The target is the bacterial pilus assembly protein PilZ.

Target sequence: MLQTLLSSLRVDASNDRQETKRRYPRRYVDRCVAVVHGRTFPVENWSLGGLLLQADDRLFGNEQDLGITIKFKLRNNILDINHSATVVRKSNGKVALRLEPLSQTTGHQFQQVIDDSVAEEFAVSQA

Starting nanobody, numbered sequentially along the chain like the target: DVQLQASGGGSVQAGGSLRLSCVASQNISSIMAMGWYRQVPGSQRERVALILGDFISYAGSVEGRFTISRDNAKNSIYLQMNNLKPEDSAVYYCRAFQGRNYWGQGTQVTVSS

Backbone model:
Amino acid sequence: MLQTLLSSLRVDASNDRQETKRRYPRRYVDRCVAVVHGRTFPVENWSLGGLLLQADDRLFGNEQDLGITIKFKLRNNILDINHSATVVRKSNGKVALRLEPLSQTTGHQFQQVIDDSVAEEFAVSQA
Amino acid sequence: DVQLQASGGGSVQAGGSLRLSCVASQNISSIMAMGWYRQVPGSQRERVALILGDFISYAGSVEGRFTISRDNAKNSIYLQMNNLKPEDSAVYYCRAFQGRNYWGQGTQVTVSS
């Protein structure tokens, strides 16, 4: 189970579950993957404190330090955020990562992701 | 769901100050990002200030004049606006981001020359 910050994000990396309101915001799940050592993993949910990956947990060690690339599909581009993380739990095909504190660079990059959601809302309201 | 209640807008002469407040319905220490946005009619909401974890960011047009702050005990964020200019006139919105956007009701700031 991810920390409180991670658990406050509801992102479903699997196929759309057709009836549940919890699947909002599914678009953030479809917009984000993590790349570790050249392998791509779906992100089930994310926050600034960490990620929950759908991954074979045998590929990772508890407390393993990782370099990761988080790829966000934004309205007009793909944003790659390179960051460091630590494996904090693995179970049942899921791997929970803790993100290192944001640098000024990654802070601005995550700000872009968050600002993109505001731009999307405005664009929808104009259409 | 996060409910936000913003207050503190008003009319002020150029060079004056205002302080906006935003109270959240839940513990803000668990909210991923909070901030202040402003909007004039026909334009998208413009970020004024953002708290993102320990990272704080300002729009260039307000840096040095505005200060965002957080008081976890009161479940509130604030925007201290100093040296106000007529171009700061807008409706100001408090925002929380936690999987989706939550917006407070706007509060009007009007700066007269």

All structures and outcomes here come from computer prediction, and real binding may differ.

Problem: The binder's Met32, in CDR1, rests against target Trp46, Ser47 and Leu48, and its Phe97, in CDR3, against target Tyr28 and Ile114. True or false: M32L/F97M is predicted to weaken binding.

Solution: True, and the starting nanobody remains the working design. Leu32 keeps the same partners, but Met97 holds only Ile114, and binder Arg100 comes near the like-charged target Arg17. Losing the aromatic ring's contact with Tyr28 may be part of the cost.

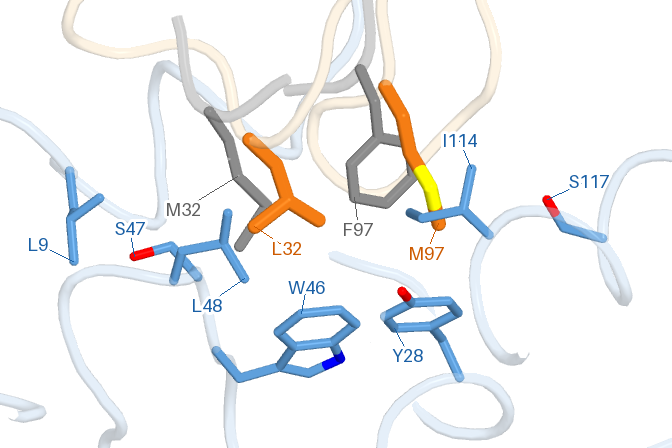
M32L/F97M near target Tyr28, Trp46, Leu48 and Ile114, with old side chains in gray, new ones in orange and target residues in blue. In every panel, a dashed line is a polar contact in that particular model; the text counts only contacts that most of the models share.

Problem: In CDR1, Ser29 has no lasting hold on the target, and Ser30 only grazes target Thr4 and Ser8. Is predicted binding gained or reduced with S29T/S30D?

Solution: Neither; it is about the same, and the working design stays. Neither new side chain settles on the target, so these positions probably contribute little in this pose.

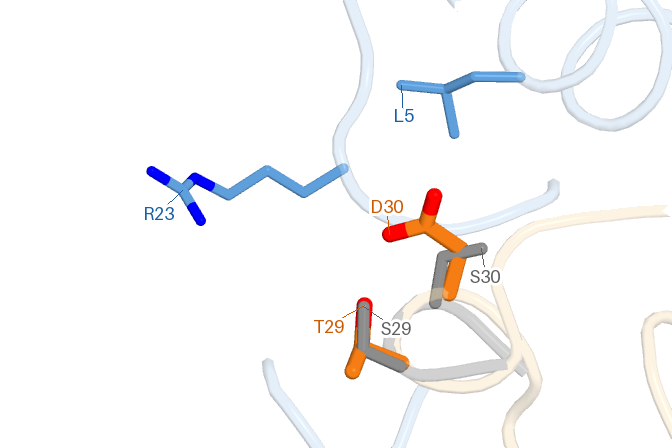
S29T/S30D with target Leu5 and Arg23, the old binder overlaid on the new pose.

Problem: Ser57 in CDR2 hydrogen-bonds to target Gln111, and Asn101 in CDR3 to target Ser117 and Glu121. If you tried S57R/N101L, what would you expect for modelled binding?

Solution: A steep decline. The mutant cannot be placed reliably on the target, so no new contacts can be read. A long, charged arginine may fit poorly where a small serine sat, but the two changes are not separated here.

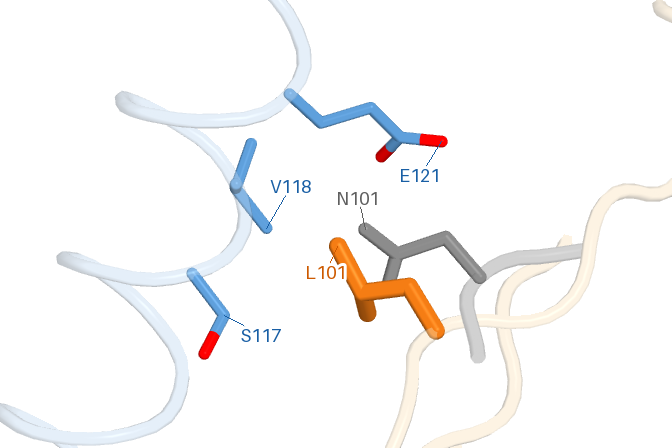
N101L with target Ser117, Val118 and Glu121.

Problem: Leu50 in CDR2 lies against target Gln111, while Arg100 in CDR3 has no consistent partner. In deciding what to keep, should we expect L50Y/R100H to bind worse than the working design?

Solution: Yes, far worse, and no dependable complex is predicted. Since only position 50 is in steady contact beforehand, one plausible reading is that tyrosine is too bulky beside the target's helix.

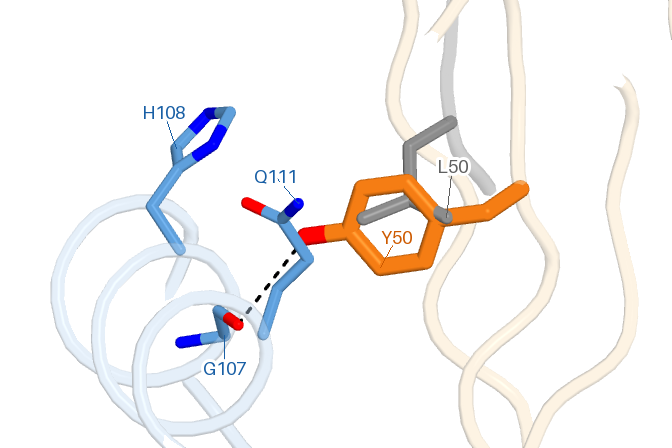
L50Y with target Gly107, His108 and Gln111.

Problem: In CDR2, Phe55 covers target Gln104, Gly107 and His108, and Ser57 hydrogen-bonds to target Gln111. Is F55H/S57Y predicted to bind more tightly than the working design?

Solution: No, predicted binding is weaker. The binder repositions, with His55 hydrogen-bonding to target Gln104 and the Leu102 backbone. Tyr57 lies along target Gly107, His108 and Gln111, bonding to the backbone of the first two. Glycine leaves a flat patch on a helix that suits a ring, and the new polar bonds apparently do not repay disturbing the original fit.

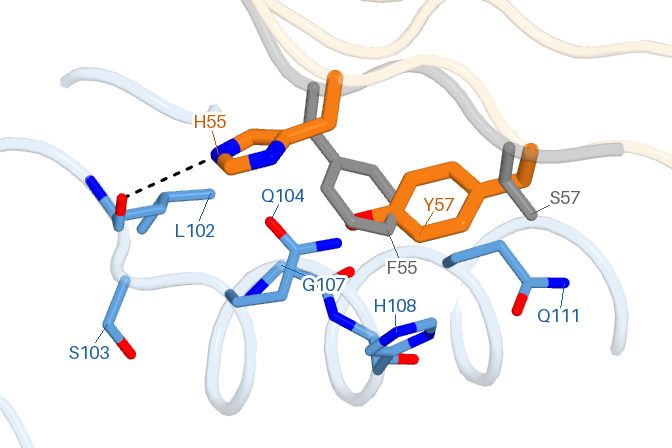
F55H/S57Y with target Leu102, Gln104, Gly107, His108 and Gln111.

Problem: The binder's Leu50 touches target Gln111, and its Asn101 hydrogen-bonds to target Ser117 and Glu121. True or false: L50N/N101L is predicted to weaken binding.

Solution: False, predicted binding is stronger, and this becomes the working design. Asn50 only brushes Gln111 and Ile114, while Leu101 nestles against target Ser117, Val118 and Glu121. Binder Leu52 and Arg95 lose, respectively, a contact and a backbone hydrogen bond with target Ile114. Nonpolar contact with Val118 may help, though either change could be responsible. Leu101 is evidently tolerable, which points to Arg57 in the failure of S57R/N101L.

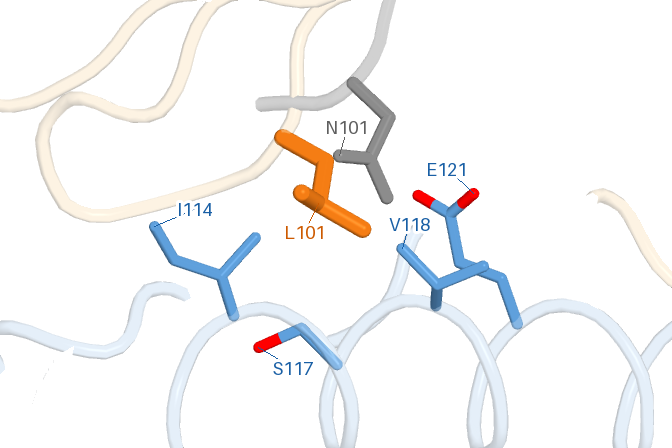
N101L with target Ile114, Ser117, Val118 and Glu121.

Problem: The binder's Phe55 sits over target Gln104, Gly107 and His108, and its Phe97 meets target Tyr28 and Ile114. Is predicted binding gained or reduced with F55L/F97Q?

Solution: Greatly reduced, with no trustworthy placement of the binder. Removing both rings probably takes away too much flat, nonpolar surface.

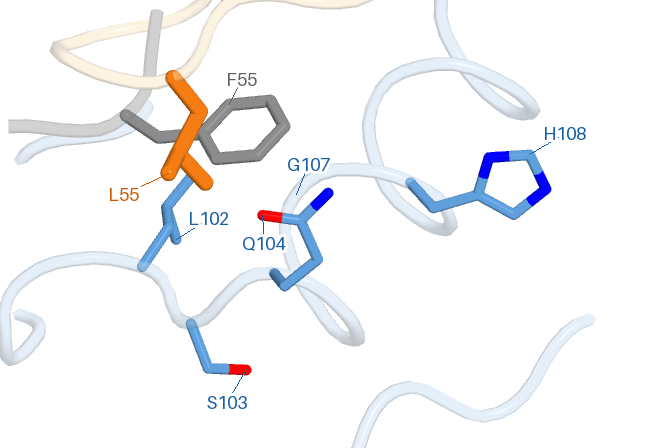
F55L with target Leu102, Gln104, Gly107 and His108.

Problem: Leu52 in CDR2 touches target Leu102 and Phe110, Phe55 covers the patch around target Gly107, and Leu101 meets target Ser117, Val118 and Glu121. What would you anticipate for modelled binding with L52V/F55Y/L101H?

Solution: A large decline. Val52 contacts target Gln111 and Ile114 instead, Tyr55 keeps the old partners, and His101 bonds to Ser117 but leaves Glu121. Binder Phe97 and Gly99 both lose target Tyr28. Valine may be too short to reach the hydrophobic patch, although the blame cannot be assigned to one change.

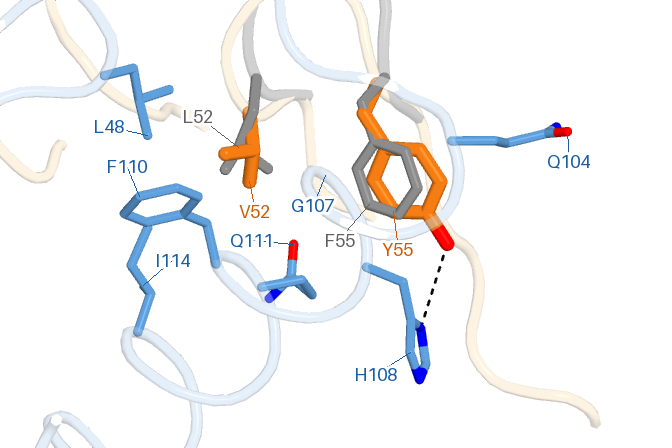
L52V/F55Y with target Gly107, Phe110, Gln111 and Ile114, the old binder overlaid on the new pose.

Problem: In CDR3, Gln98 hydrogen-bonds to the backbone of target Trp46, Gly99 pairs backbone to backbone with target Tyr28, and Leu101 leans on target Ser117, Val118 and Glu121. Should Q98W/G99L/L101N be expected to bind worse than the working design?

Solution: No, it is predicted to bind better and becomes the working design, with Asn50 carried along. In a rearranged complex, Trp98 and Leu99 both lie against target Pro25 and form backbone hydrogen bonds with target Arg27. Asn101 regains its original bonds. Binder Ser29 and Met32 reach target Arg23 and Tyr24, and Leu52 recovers target Ile114, though Phe97 leaves Tyr28. Proline is a good partner for an aromatic ring, and the gain probably reflects this new grip on the target's loop.

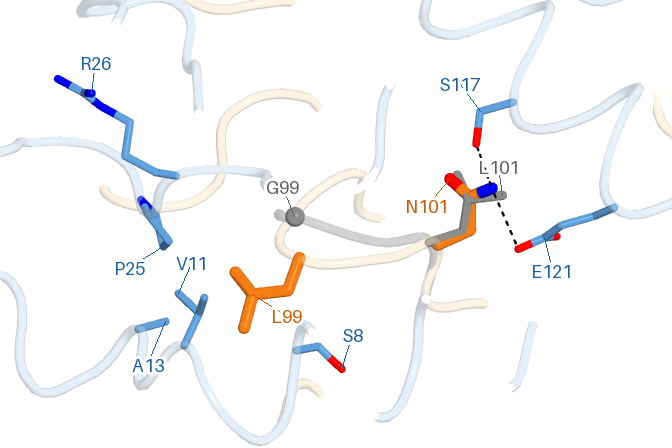
G99L/L101N with target Pro25, Arg26, Ser117 and Glu121, the old binder overlaid on the new pose.

Problem: The binder's Phe97 now touches target Arg27 and Ile114, while its Trp98 rests on target Pro25 and makes a backbone bond with Arg27. Does F97I/W98M bind more tightly in the prediction?

Solution: No, more weakly. Ile97 keeps both partners, but Met98 retains only the backbone bond. Binder Ser29 and Leu99 lose their backbone bonds to the target loop, despite new hydrogen bonds from Arg95 and Asn101. This suggests that the tryptophan ring helps hold the loop in place.

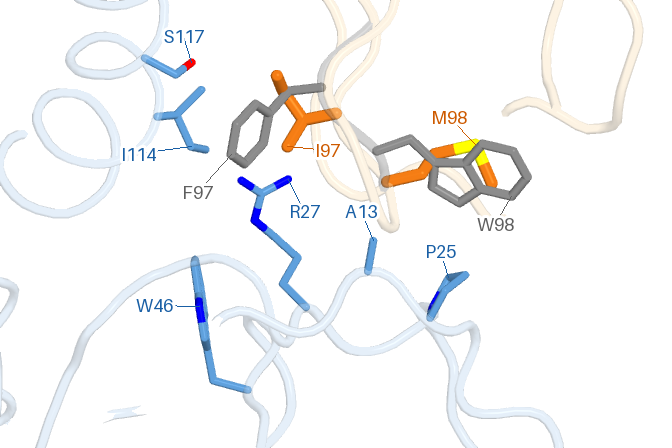
F97I/W98M with target Pro25, Arg27, Trp46 and Ile114.

Problem: The binder's Ser29 makes a backbone hydrogen bond with target Arg23, and its Leu99 contacts target Pro25 and makes a backbone bond with Arg27. True or false: S29T/L99E weakens predicted binding.

Solution: False, it strengthens it, and both changes enter the working design. Thr29 keeps the bond, while Glu99 only skims target Pro25, Arg26, Arg27 and Val29. Binder Arg95 trades its bond to the target Ile114 backbone for a hydrogen bond to Ser117, contact with Val118 and a salt bridge to Glu121, as Asn101 withdraws from Ser117 and loosens on Glu121. That salt bridge may explain the gain, as may a negative charge near an arginine-rich loop.

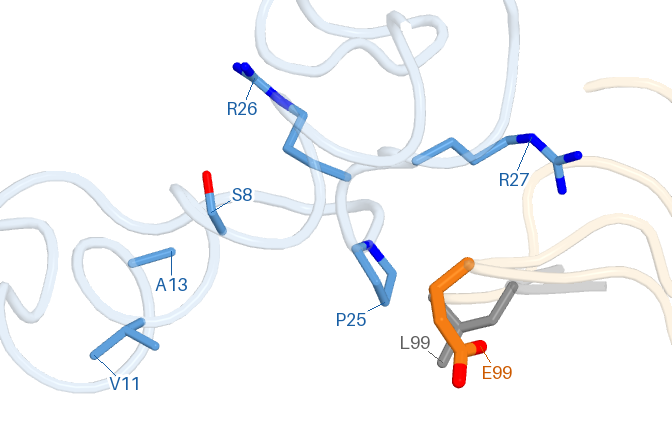
L99E with target Pro25, Arg26 and Arg27.

Problem: The binder's Met32 is surrounded by target Tyr24, Arg27, Trp46, Ser47 and Leu48. Its Glu99 and Arg100 lightly touch the loop around target Arg27. Is predicted binding gained or reduced with M32K/E99W/R100E?

Solution: Sharply reduced. The binder moves, leaving Lys32 just brushing Leu48, Trp99 just brushing Pro25, and Glu100 without a partner. Thr29 also loses target Arg23. A likely contributor is lysine's charge in a largely nonpolar site bordered by arginine.

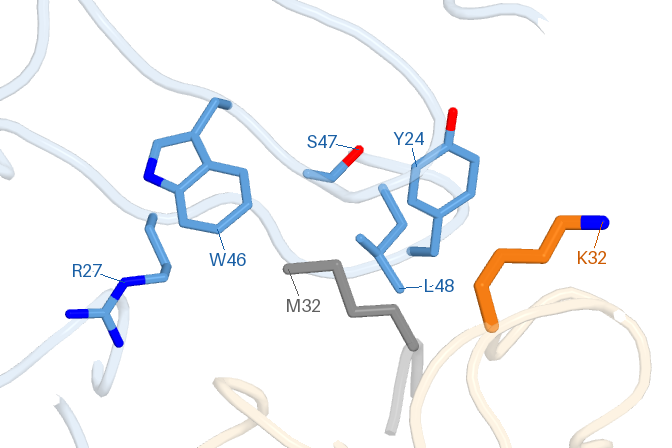
M32K with target Tyr24, Arg27, Trp46, Ser47 and Leu48.

Problem: In CDR3, Arg95 engages target Ser117, Val118 and Glu121, Phe97 touches target Arg27, Trp46 and Ile114, and Trp98 rests on target Pro25. If you tried R95K/F97Y/W98F, what would you expect for modelled binding?

Solution: A large decline. Both new rings keep the old contacts, and Tyr97 adds a hydrogen bond to Arg27. Lys95, however, holds only Val118, and framework Tyr37 loses its bond to target Asp115. Lysine probably cannot span Ser117 and Glu121 as arginine's broad guanidinium group does.

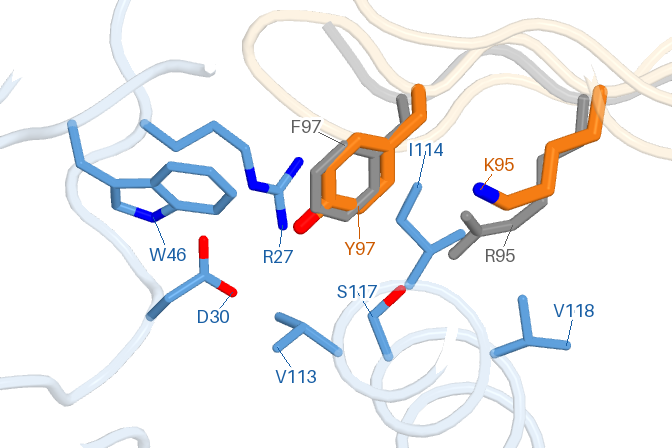
R95K/F97Y with target Arg27, Trp46, Ile114, Ser117 and Val118.

Problem: The binder's Phe55 lies on target Gln104, Gly107 and His108, and its Arg95 links target Ser117 and Glu121 across Val118. Should we expect F55L/R95K to bind worse than the working design?

Solution: Yes, worse. Leu55 leaves its patch for target Leu102, and Lys95 again keeps only Val118. Binder Leu52 reaches Gly107 and Asn101 picks up Ser117, but these substitutes seem insufficient.

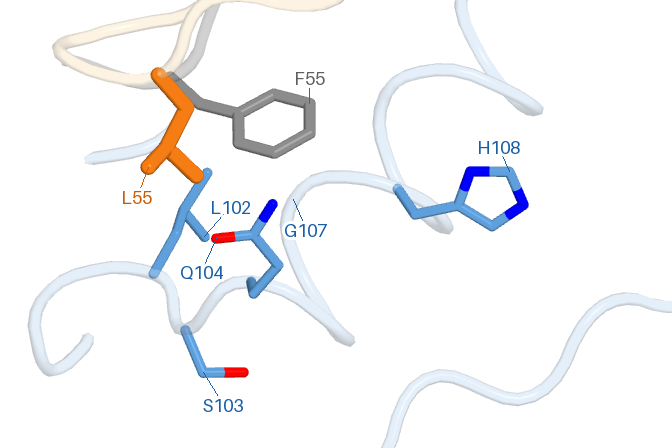
F55L with target Leu102, Gln104, Gly107 and His108.

Problem: Ala33 in CDR1 grazes target Ile114, Phe55 covers the patch around target Gly107, and Phe97 meets target Arg27, Trp46 and Ile114. Is A33V/F55T/F97Y predicted to bind more tightly?

Solution: No, far more weakly, and the binder's position is too uncertain to give contacts. Threonine offers little of the ring's surface and valine may crowd Ile114, but these are guesses.

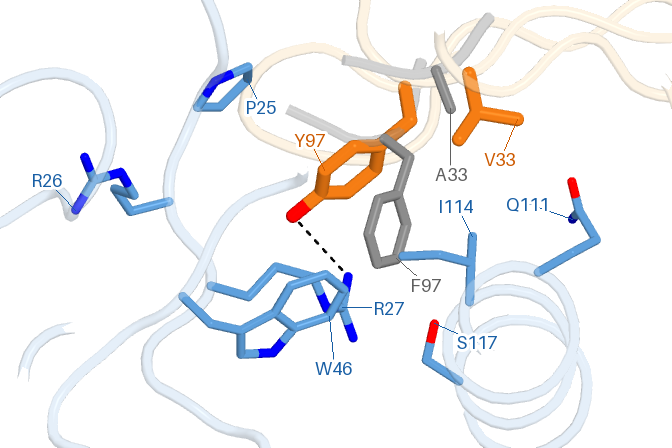
A33V/F97Y with target Arg27, Trp46 and Ile114.

Problem: The binder's Arg95 contacts target Ser117, Val118 and Glu121, while its Arg100 skims target Arg27 and Val29. True or false: R95K/R100W weakens predicted binding.

Solution: True, and by a lot. Trp100 hardly reaches Arg27, and Lys95 once more lacks the hydrogen bond and salt bridge. Binder Thr29 and Tyr37 lose their bonds to target Arg23 and Asp115. The recurring pattern implicates Lys95, though it is never tried alone.

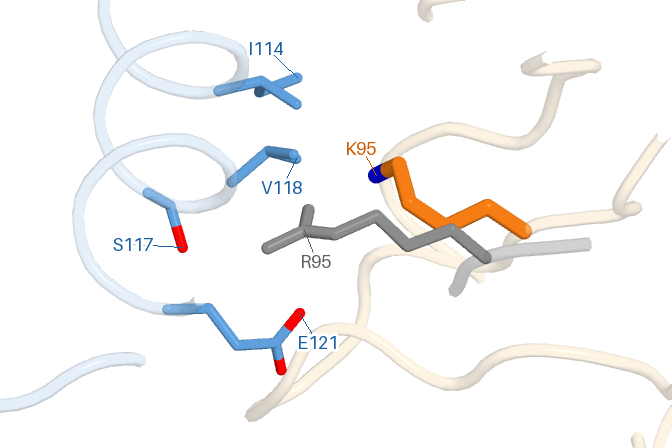
R95K with target Ile114, Ser117, Val118 and Glu121.

Problem: The binder's Arg100 lightly touches target Arg27 and Val29, and its Asn101 now hydrogen-bonds to Arg27. Is predicted binding gained or reduced with R100T/N101R?

Solution: Reduced. The binder settles differently, with Thr100 out of steady contact and Arg101 against target Tyr24. Thr29 loses target Arg23, and Met32 loses Tyr24 and Arg27, despite added contacts with the helix. Moving a positive charge to position 101 may unsettle the arginine-rich loop.

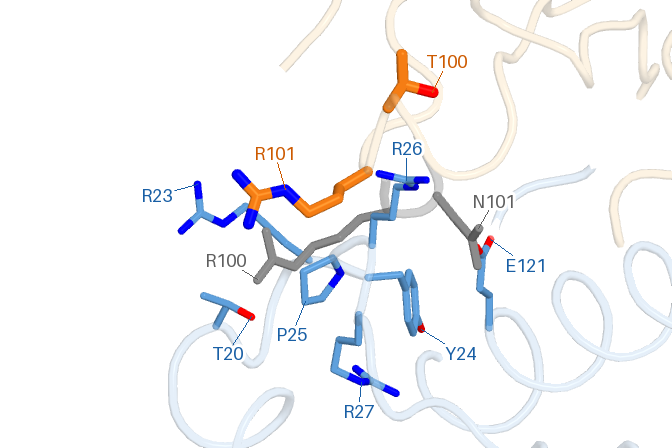
R100T/N101R with target Arg23, Tyr24, Arg27 and Glu121.

The best design overall differs from the start by S29T/L50N/Q98W/G99E. It is predicted to bind far better, with a confidently modelled interface.

Final sequence: DVQLQASGGGSVQAGGSLRLSCVASQNITSIMAMGWYRQVPGSQRERVANILGDFISYAGSVEGRFTISRDNAKNSIYLQMNNLKPEDSAVYYCRAFWERNYWGQGTQVTVSS

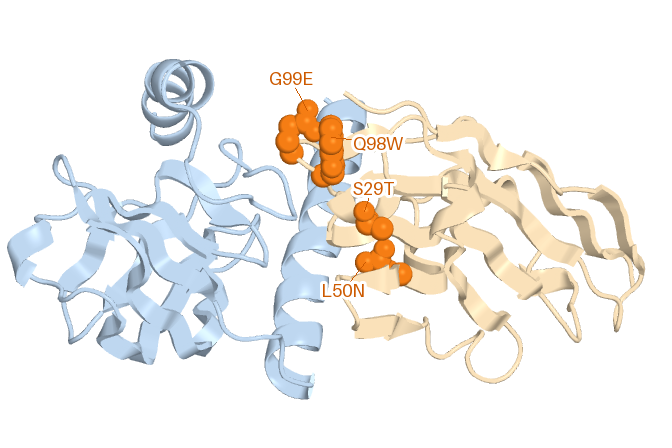
The whole final complex, with the target pale blue, the binder pale orange and the changed side chains as orange spheres.

Because every mutant combines changes, preferences at single positions are inferences. The predictions favor a binder that grips both the target's helix from Gln104 to Phe122 and its loop from Arg23 to Arg27.

Along the helix, they favor phenylalanine at binder position 55 over target Gly107, leucine at 52 against target Leu102, Phe110 and Ile114, and compact polar residues at 50 and 57 bonding to target Gln111. Arginine at 95 serves target Ser117 and Glu121. Framework Tyr37, Gln44, Arg47 and Trp103, never varied, hold the stretch from target Asp115 to Phe122.

At the loop, they favor tryptophan at binder position 98 on target Pro25, with methionine at 32 and phenylalanine at 97 bridging target Arg27 and Trp46. Backbone bonding at 29, glutamate at 99 and asparagine at 101 complete this side. The predictions argue against bulk at 50 or 57, lysine at 32 or 95, arginine at 101, and giving up the rings at 55, 97 or 98, even when a mutant gains hydrogen bonds in exchange.